# Editing a nanobody against a DUF1905 domain-containing protein

The target is a DUF1905 domain-containing protein from Actinomycetes.

Target sequence: MPTFTAEIHRFPGPGGWHYVPVPPETADHFAPGMTRVAARIGATHWATSLLPKGDGTRFLALKAAVRKSEGLHEGDVVTVELEPGHRGG

Starting nanobody, numbered sequentially along the chain: QVQLQESGGGLVQAGGSLRLSCAASGQGFRILPIGWFRQAPGKEREFVALIATSLGKTYYADSVQGRFTISRDNAETTVYLQMNSLKPEDTAVYYCAAGLIIRPRGPARADYWGQGTQVTVSS

Backbone model:
Amino acid sequence: MPTFTAEIHRFPGPGGWHYVPVPPETADHFAPGMTRVAARIGATHWATSLLPKGDGTRFLALKAAVRKSEGLHEGDVVTVELEPGHRGG
Amino acid sequence: QVQLQESGGGLVQAGGSLRLSCAASGQGFRILPIGWFRQAPGKEREFVALIATSLGKTYYADSVQGRFTISRDNAETTVYLQMNSLKPEDTAVYYCAAGLIIRPRGPARADYWGQGTQVTVSS
Repeated sequence: MPTFTAEIHRFPGPGGWHYVPVPPETADHFAPGMTRVAARIGATHWATSLLPKGDGTRFLALKAAVRKSEGLHEGDVVTVELEPGHRGG
Repeated sequence: QVQLQESGGGLVQAGGSLRLSCAASGQGFRILPIGWFRQAPGKEREFVALIATSLGKTYYADSVQGRFTISRDNAETTVYLQMNSLKPEDTAVYYCAAGLIIRPRGPARADYWGQGTQVTVSS
């Protein structure tokens, strides 16, 4: 089960997302492009996607609910665990 | 439980060097990022350096970049902080810290903390 450590960044501008860059060696465990994953930070699990960043790398968005649950701020260094996404029931 | 034990603190003249060690033990410590924070009298505990488990990626506070080096031994039981070109403003209690979430800016956050070791840099 791939894990990685990354710093939380924020895209510039109003409404800019919080995100973590996903190292290529971790991202390569998953299908290329926009790919569904299950993510965990601390005690919080959520379904999301690896998203292309436009520079050949991918990132993981950190939605407000996840940030609130774990008390995460821009600049925090987090360890993320990824699993393949589930299609749903 | 993870346990962290610092050593290597002491008194050193400005411009000198010192190496701190953090011996880690307990269940699960090998998968945790481990790093260092410091607290000078009258100041909040601040981030110094961190070494992650995956690929050994390192993070440094701007104030120590280029002067301090964090590393892990081959057995991954000990984390070192090599401190070169020390300045009086580096004087602080240095704390080893470990956790899945480490906060470099603002109130310090980590899951496990050592007891601290004093570093004093004289003029």

All structures and binding outcomes here are computed rather than measured.

## Round 1: R103Y and R105Y

The R103Y and R105Y substitutions are predicted to reduce affinity sharply. In the binder's CDR3 loop, R103 forms a salt bridge with target D76, lies against target H73 and hydrogen-bonds to the target backbone at G71. Binder R105 only grazes the surface. The variant has no reliable bound arrangement, perhaps because tyrosine cannot replace the charge pairing. The starting design remains the incumbent, the best so far.

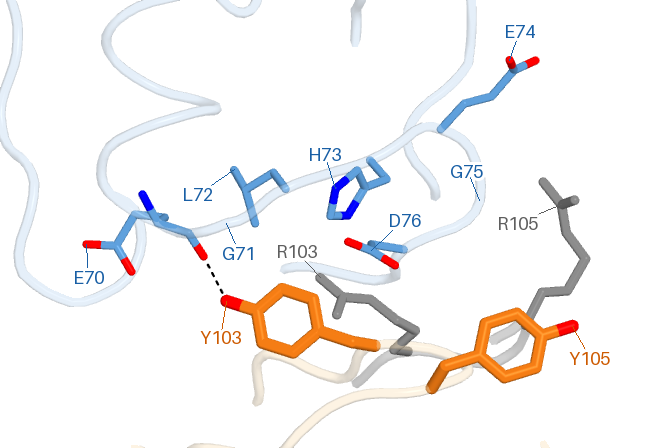
R103Y and R105Y near target G71, H73, E74 and D76, with old side chains gray, new ones orange and target residues blue. The close-ups each come from a single predicted structure, whose polar contacts are dashed; the discussion ignores those that don't recur across predictions.

## Round 2: I34M and A52V

With I34M and A52V, the binder is expected to bind more tightly. Position 34, in CDR1, makes no lasting target contact before or after. Position 52, in CDR2, rests against target T5 in both designs, and the larger valine may fill that space better, although neither edit is tested alone. Binder P104 loses its contact with target G75. Both edits are carried forward.

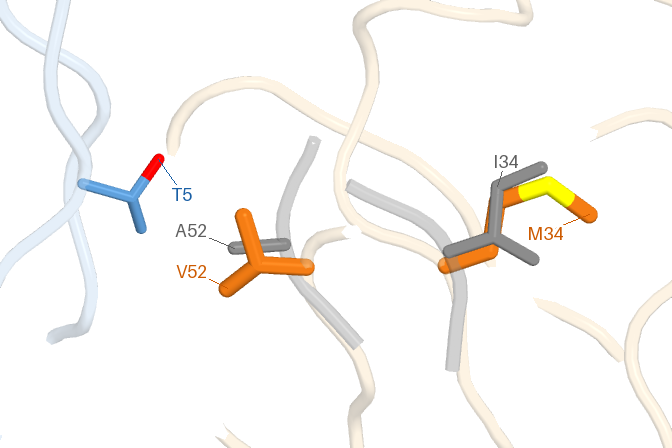
A52V and I34M, with target T5.

## Round 3: P104V and R109S

All told, the P104V and R109S variant is predicted to bind much more weakly. In CDR3, P104 sits against target D76 and V77, while R109 hydrogen-bonds to the target backbone at E70 and G71. The variant cannot be placed with confidence. Serine may be too short to reach those backbone atoms, and losing proline may alter the loop. The incumbent stays.

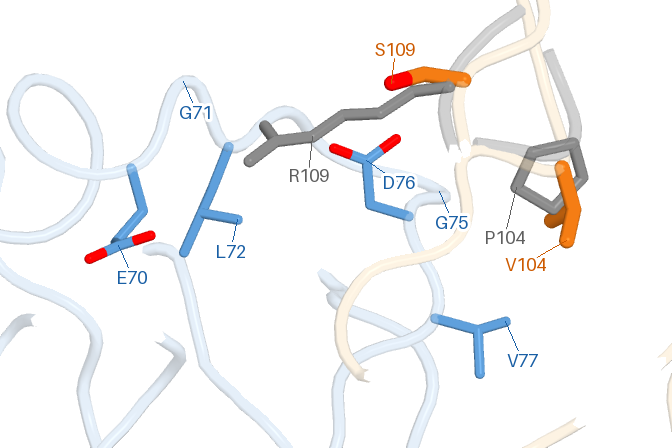
P104V and R109S beside target E70, G71, D76 and V77.

## Round 4: F29S and I31T

Checked in silico, F29S with I31T looks like a downgrade. Both edits replace hydrophobic CDR1 side chains with smaller polar ones. Neither position steadily touches the target in either design, so the contacts do not explain the result. The pair is discarded.

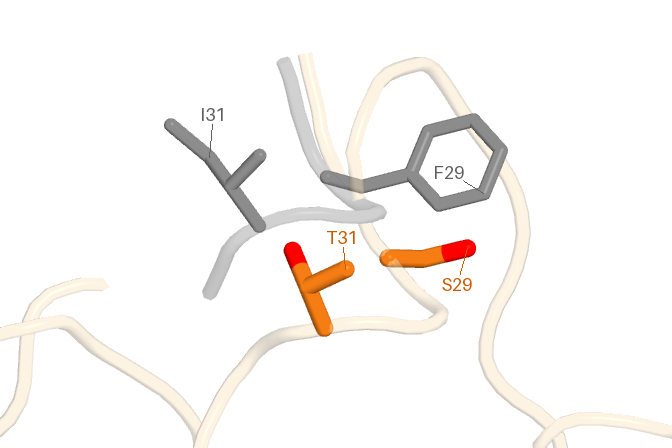
F29S and I31T, with no target residue close enough to draw.

## Round 5: P33F and R103I

After P33F and R103I, the modelled interface is plausibly far less stable. P33, in CDR1, only brushes target T5 and T79, and phenylalanine adds considerable bulk there. Isoleucine at 103 can supply neither arginine's charge for target D76 nor its side-chain hydrogen bond. Either change could explain why no dependable complex emerges, and neither is kept.

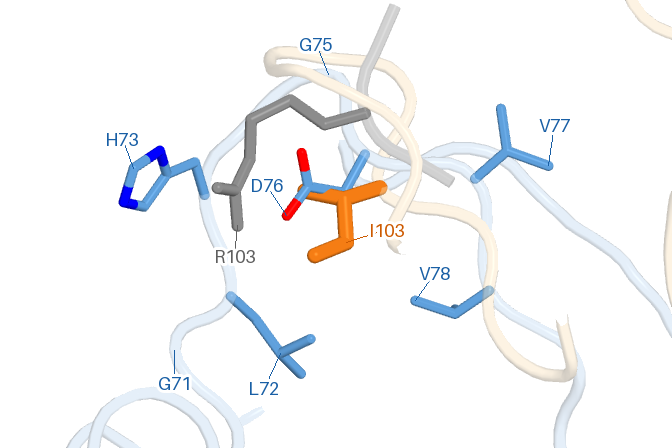
R103I laid onto the incumbent's pose, near target G71, H73 and D76.

## Round 6: I31T and P104L

I31T with P104L reads as a large predicted gain for binding. Position 31 still has no steady contact. Where P104 lies against target D76 and V77, L104 lies against target G75 and V77 and forms a backbone-to-backbone hydrogen bond with G75.

Proline has no backbone NH to donate. Leucine does, and so may extend the strand-like pairing that binder L100 and I102 make with target T79 and V77. This is the likelier source of the gain, though I31T may contribute. The variant becomes the incumbent.

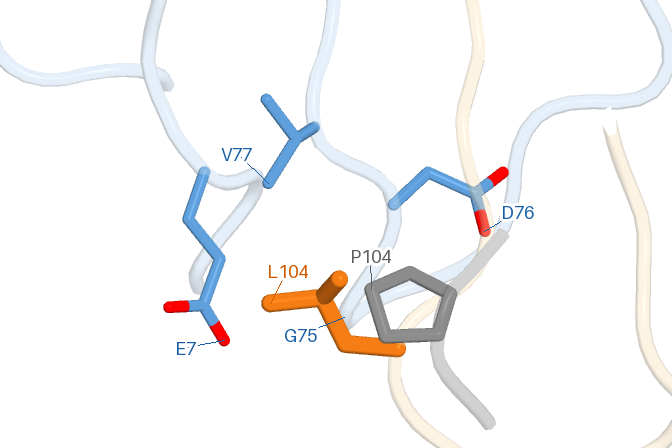
P104L among target E7, G75, D76 and V77.

## Round 7: R103L and R109N

The R103L and R109N substitutions greatly reduce computed affinity. In the incumbent, R103 adds a hydrogen bond with target H73 to its earlier contacts, and R109 still reaches the target backbone at E70 and G71. Both replacements are shorter and uncharged, which may be why the variant finds no convincing position on the target. The incumbent stands.

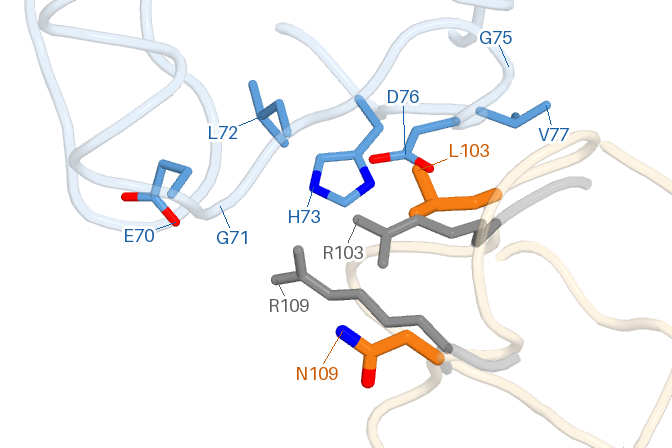
R103L and R109N laid onto the incumbent's pose, near target E70, G71, H73 and D76.

## Round 8: V52A and L104P

With V52A and L104P, the binder is expected to bind far less tightly. Both edits restore starting residues. A52 still touches target T5, and P104 touches target G75, D76 and V77, but the backbone hydrogen bond to G75 disappears. Since binder T31 and M34 remain, they appear insufficient to sustain the incumbent's advantage. V52 and L104 are retained.

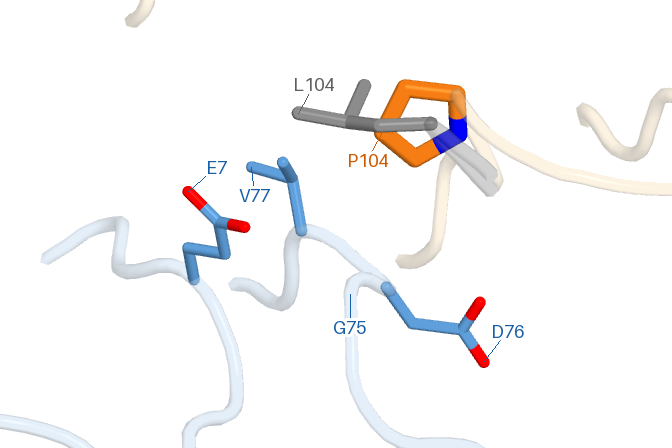
L104P beside target E7, G75, D76 and V77.

## Round 9: Y59F and L104I

Overall, the Y59F and L104I variant is predicted to bind much more weakly. In CDR2, F59 lacks tyrosine's hydroxyl but keeps its contact with target V77. I104 preserves the backbone bond to target G75 and the contact with V77, yet leans on target E7 instead of G75, which binder R105 now touches. Isoleucine branches nearer the backbone and may fit less well, but these modest shifts hardly explain so large a loss. Neither edit is adopted.

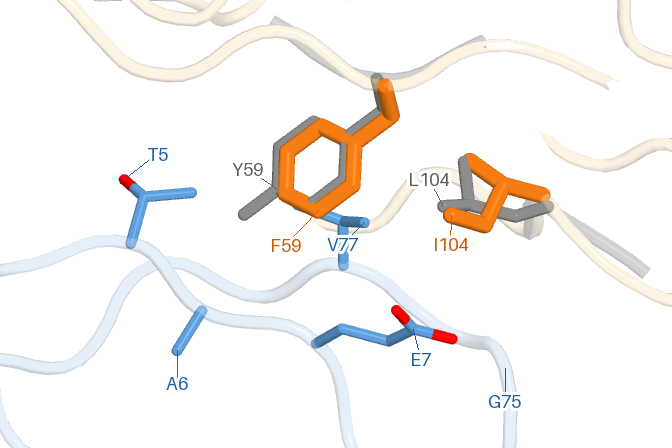
L104I and Y59F with target T5, E7, G75 and V77.

## Round 10: R103S and L104F

Assessed by computation, R103S with L104F looks like a major downgrade. S103 hydrogen-bonds to target D76 but gives up the salt bridge and the contacts with target G71 and H73. F104 keeps target V77 and loses G75, backbone bond included. Binder R109 also loses its bond to target G71.

Binder V52, L55 and Y59 gain contacts with target V77, A6 and E7 respectively, apparently too little to offset the losses in CDR3. The incumbent is unchanged.

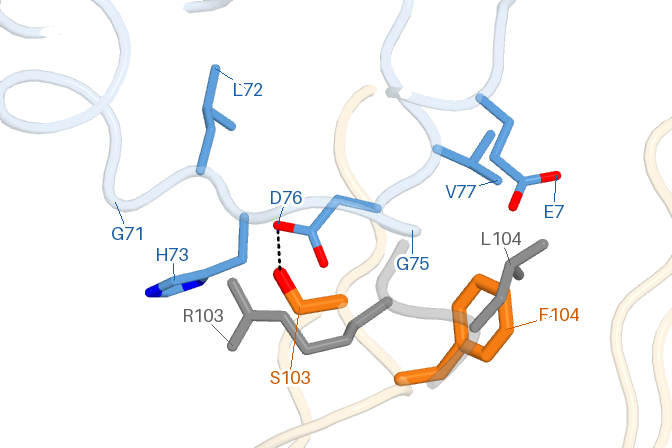
R103S and L104F near target G71, H73, G75, D76 and V77.

## Round 11: P33G and L104I

After P33G and L104I, the modelled interface is plausibly less stable. G33 loses proline's faint contact with target T5 and T79 and may loosen CDR1. I104 again keeps its backbone bond while shifting its packing from target G75 to E7, and binder R105 again meets G75. Both isoleucine variants fall behind, suggesting that leucine's shape fits better, though each carries a second edit. The incumbent stays.

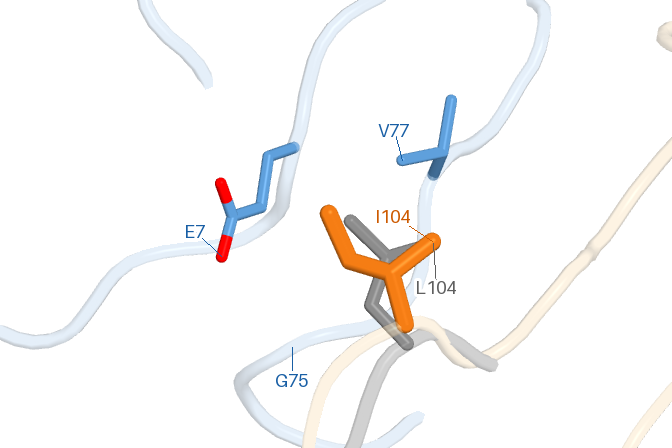
L104I with target E7, G75 and V77.

## Round 12: L100R and L104P

L100R with L104P amounts to a large predicted loss for binding. In CDR3, R100 keeps leucine's backbone bond and packing with target T79. It gains a salt bridge to target E81 but sits near the like charge of target R40, which may cancel the benefit. P104 touches only target V77 and again lacks the G75 backbone bond, a likely contributor. Both edits are dropped.

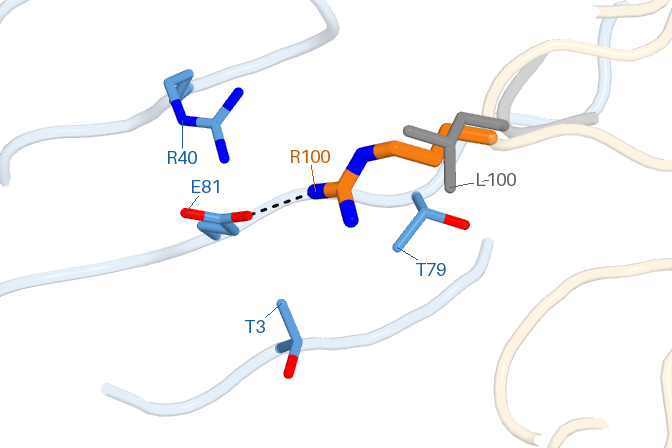
L100R among target T3, R40, T79 and E81.

## Round 13: L100Y and I102L

The L100Y and I102L substitutions are roughly neutral for predicted affinity. Y100 and L102 preserve the backbone bonds to target T79 and V77, and Y100 still rests against T79. Such bonds need no particular side chain, which may explain the tolerance. Binder I101 gains a contact with target E70, while L104 loses its bond to target G75, so that bond alone does not decide the outcome. The incumbent is kept.

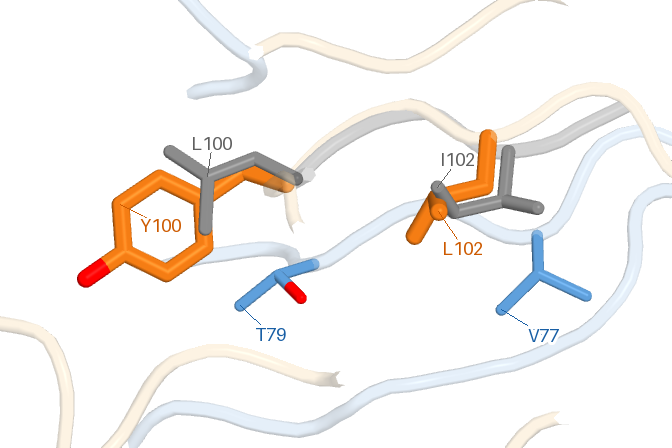
L100Y and I102L alongside target V77 and T79.

## Round 14: Y59D and I101V

With Y59D and I101V, the binder is expected to bind far less tightly. I101, in CDR3, nestles among the hydrophobic target residues I41, L72 and V78, and valine may fill this patch less completely. Aspartate at 59 puts a charge where an aromatic ring covers target V77. No trustworthy bound structure results, and the pair is set aside.

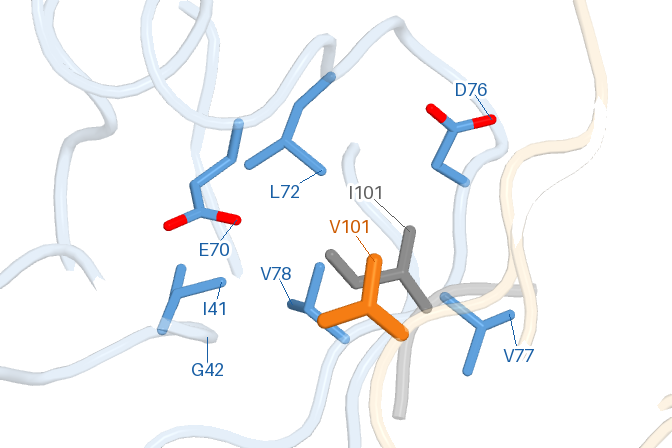
I101V near target I41, L72 and V78.

## Round 15: Y59F and I102V

On balance, the Y59F and I102V variant is predicted to bind much more weakly. F59 still touches target V77, V102 keeps its backbone bond to the same residue, and binder L55 gains contact with target T5. These contacts leave the loss unexplained. Both variants carrying Y59F fare poorly, hinting that the hydroxyl matters without isolating it. The incumbent remains.

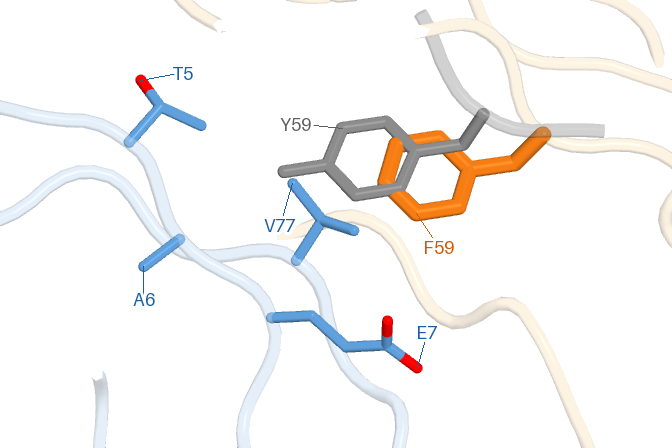
Y59F beside target T5, A6, E7 and V77.

## Round 16: V52L and R103K

In silico, V52L with R103K looks like a steep downgrade. L52 still meets target T5. K103 retains the salt bridge to target D76 and the hydrogen bonds to G71 and H73, but no longer lies against H73. Binder L104 loses its bond to target G75, binder R105 loses a salt bridge to target E7, and binder R109 trades its bond with target G71 for a salt bridge to E70.

Charge alone may not replace arginine's flat guanidinium group, or the larger L52 may displace the binder. Neither edit is kept.

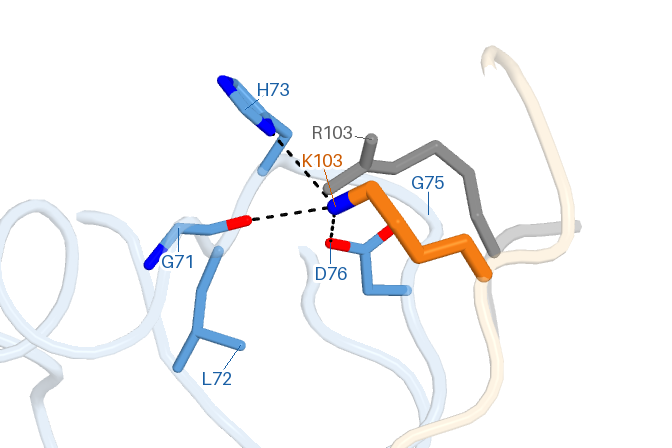
R103K with target G71, H73 and D76.

## Round 17: I101W and R103D

After I101W and R103D, the computed interface is plausibly much less stable. Tryptophan may be too bulky for the patch formed by target I41, L72 and V78, while D103 would bring a negative charge toward target D76. With no reliable placement of the variant, both explanations are inferences. The incumbent stands.

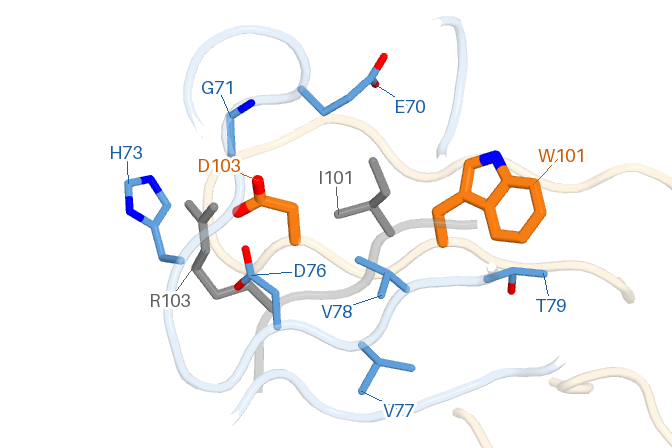
I101W and R103D near target E70, H73, D76 and V78.

## Round 18: Y59V and R103Q

Y59V with R103Q comes out as a large predicted loss for binding. Valine offers less surface than tyrosine to target V77, and glutamine can hydrogen-bond but cannot form a salt bridge with target D76. Either may be why the bound arrangement is uncertain. Neither edit is carried forward.

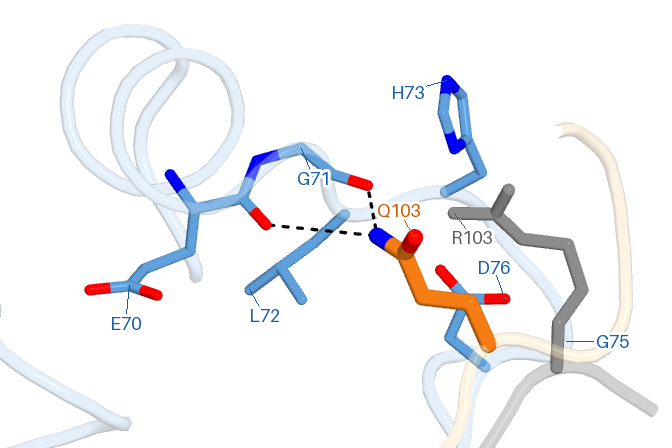
R103Q beside target G71, H73 and D76.

## The final design

The best design is the incumbent from round 6, carrying I31T, I34M, A52V and P104L. It is predicted to bind far better than the starting nanobody, with a confidently modelled interface.

Final sequence: QVQLQESGGGLVQAGGSLRLSCAASGQGFRTLPMGWFRQAPGKEREFVALIVTSLGKTYYADSVQGRFTISRDNAETTVYLQMNSLKPEDTAVYYCAAGLIIRLRGPARADYWGQGTQVTVSS

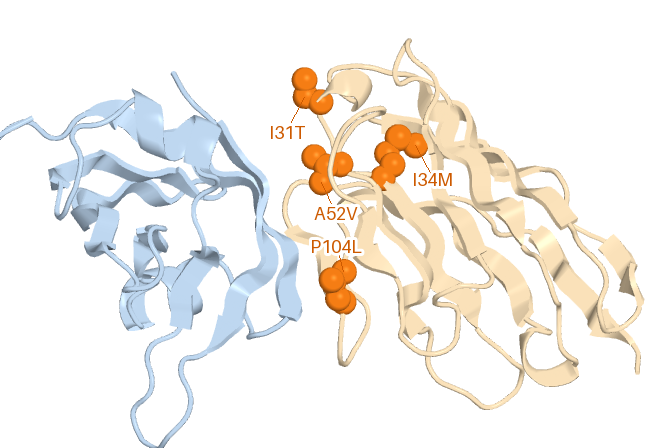
The whole final complex, with the target pale blue, the binder pale orange and side chains that differ from the start as orange spheres.

## What this target wants from a binder

The predictions favor a CDR3 that runs along the target's strand, with binder positions 100, 102 and 104 bonding to the backbone of target T79, V77 and G75. Tyrosine at 100 and leucine at 102 are tolerated together. At 104, the favored residue is leucine, which offers both a backbone NH and hydrophobic packing.

Between these, the preferred design sets I101 against target I41, L72 and V78, and R103 against target G71, H73 and D76. Every variant replacing R103 is predicted to be far weaker, even with lysine, although each carries another edit. Binder R105 pairs with target E7, and binder R109 reaches the target backbone at E70 and G71. From CDR2, L50 and Y59 cover target V77, and the compact V52 meets target T5.

With the caution that all edits come in pairs, the predictions argue against proline, isoleucine or phenylalanine at 104, resizing I101, shortening R109, and replacing Y59 or R103. CDR1 also deserves care, since edits there can weaken predicted binding without steadily touching the target.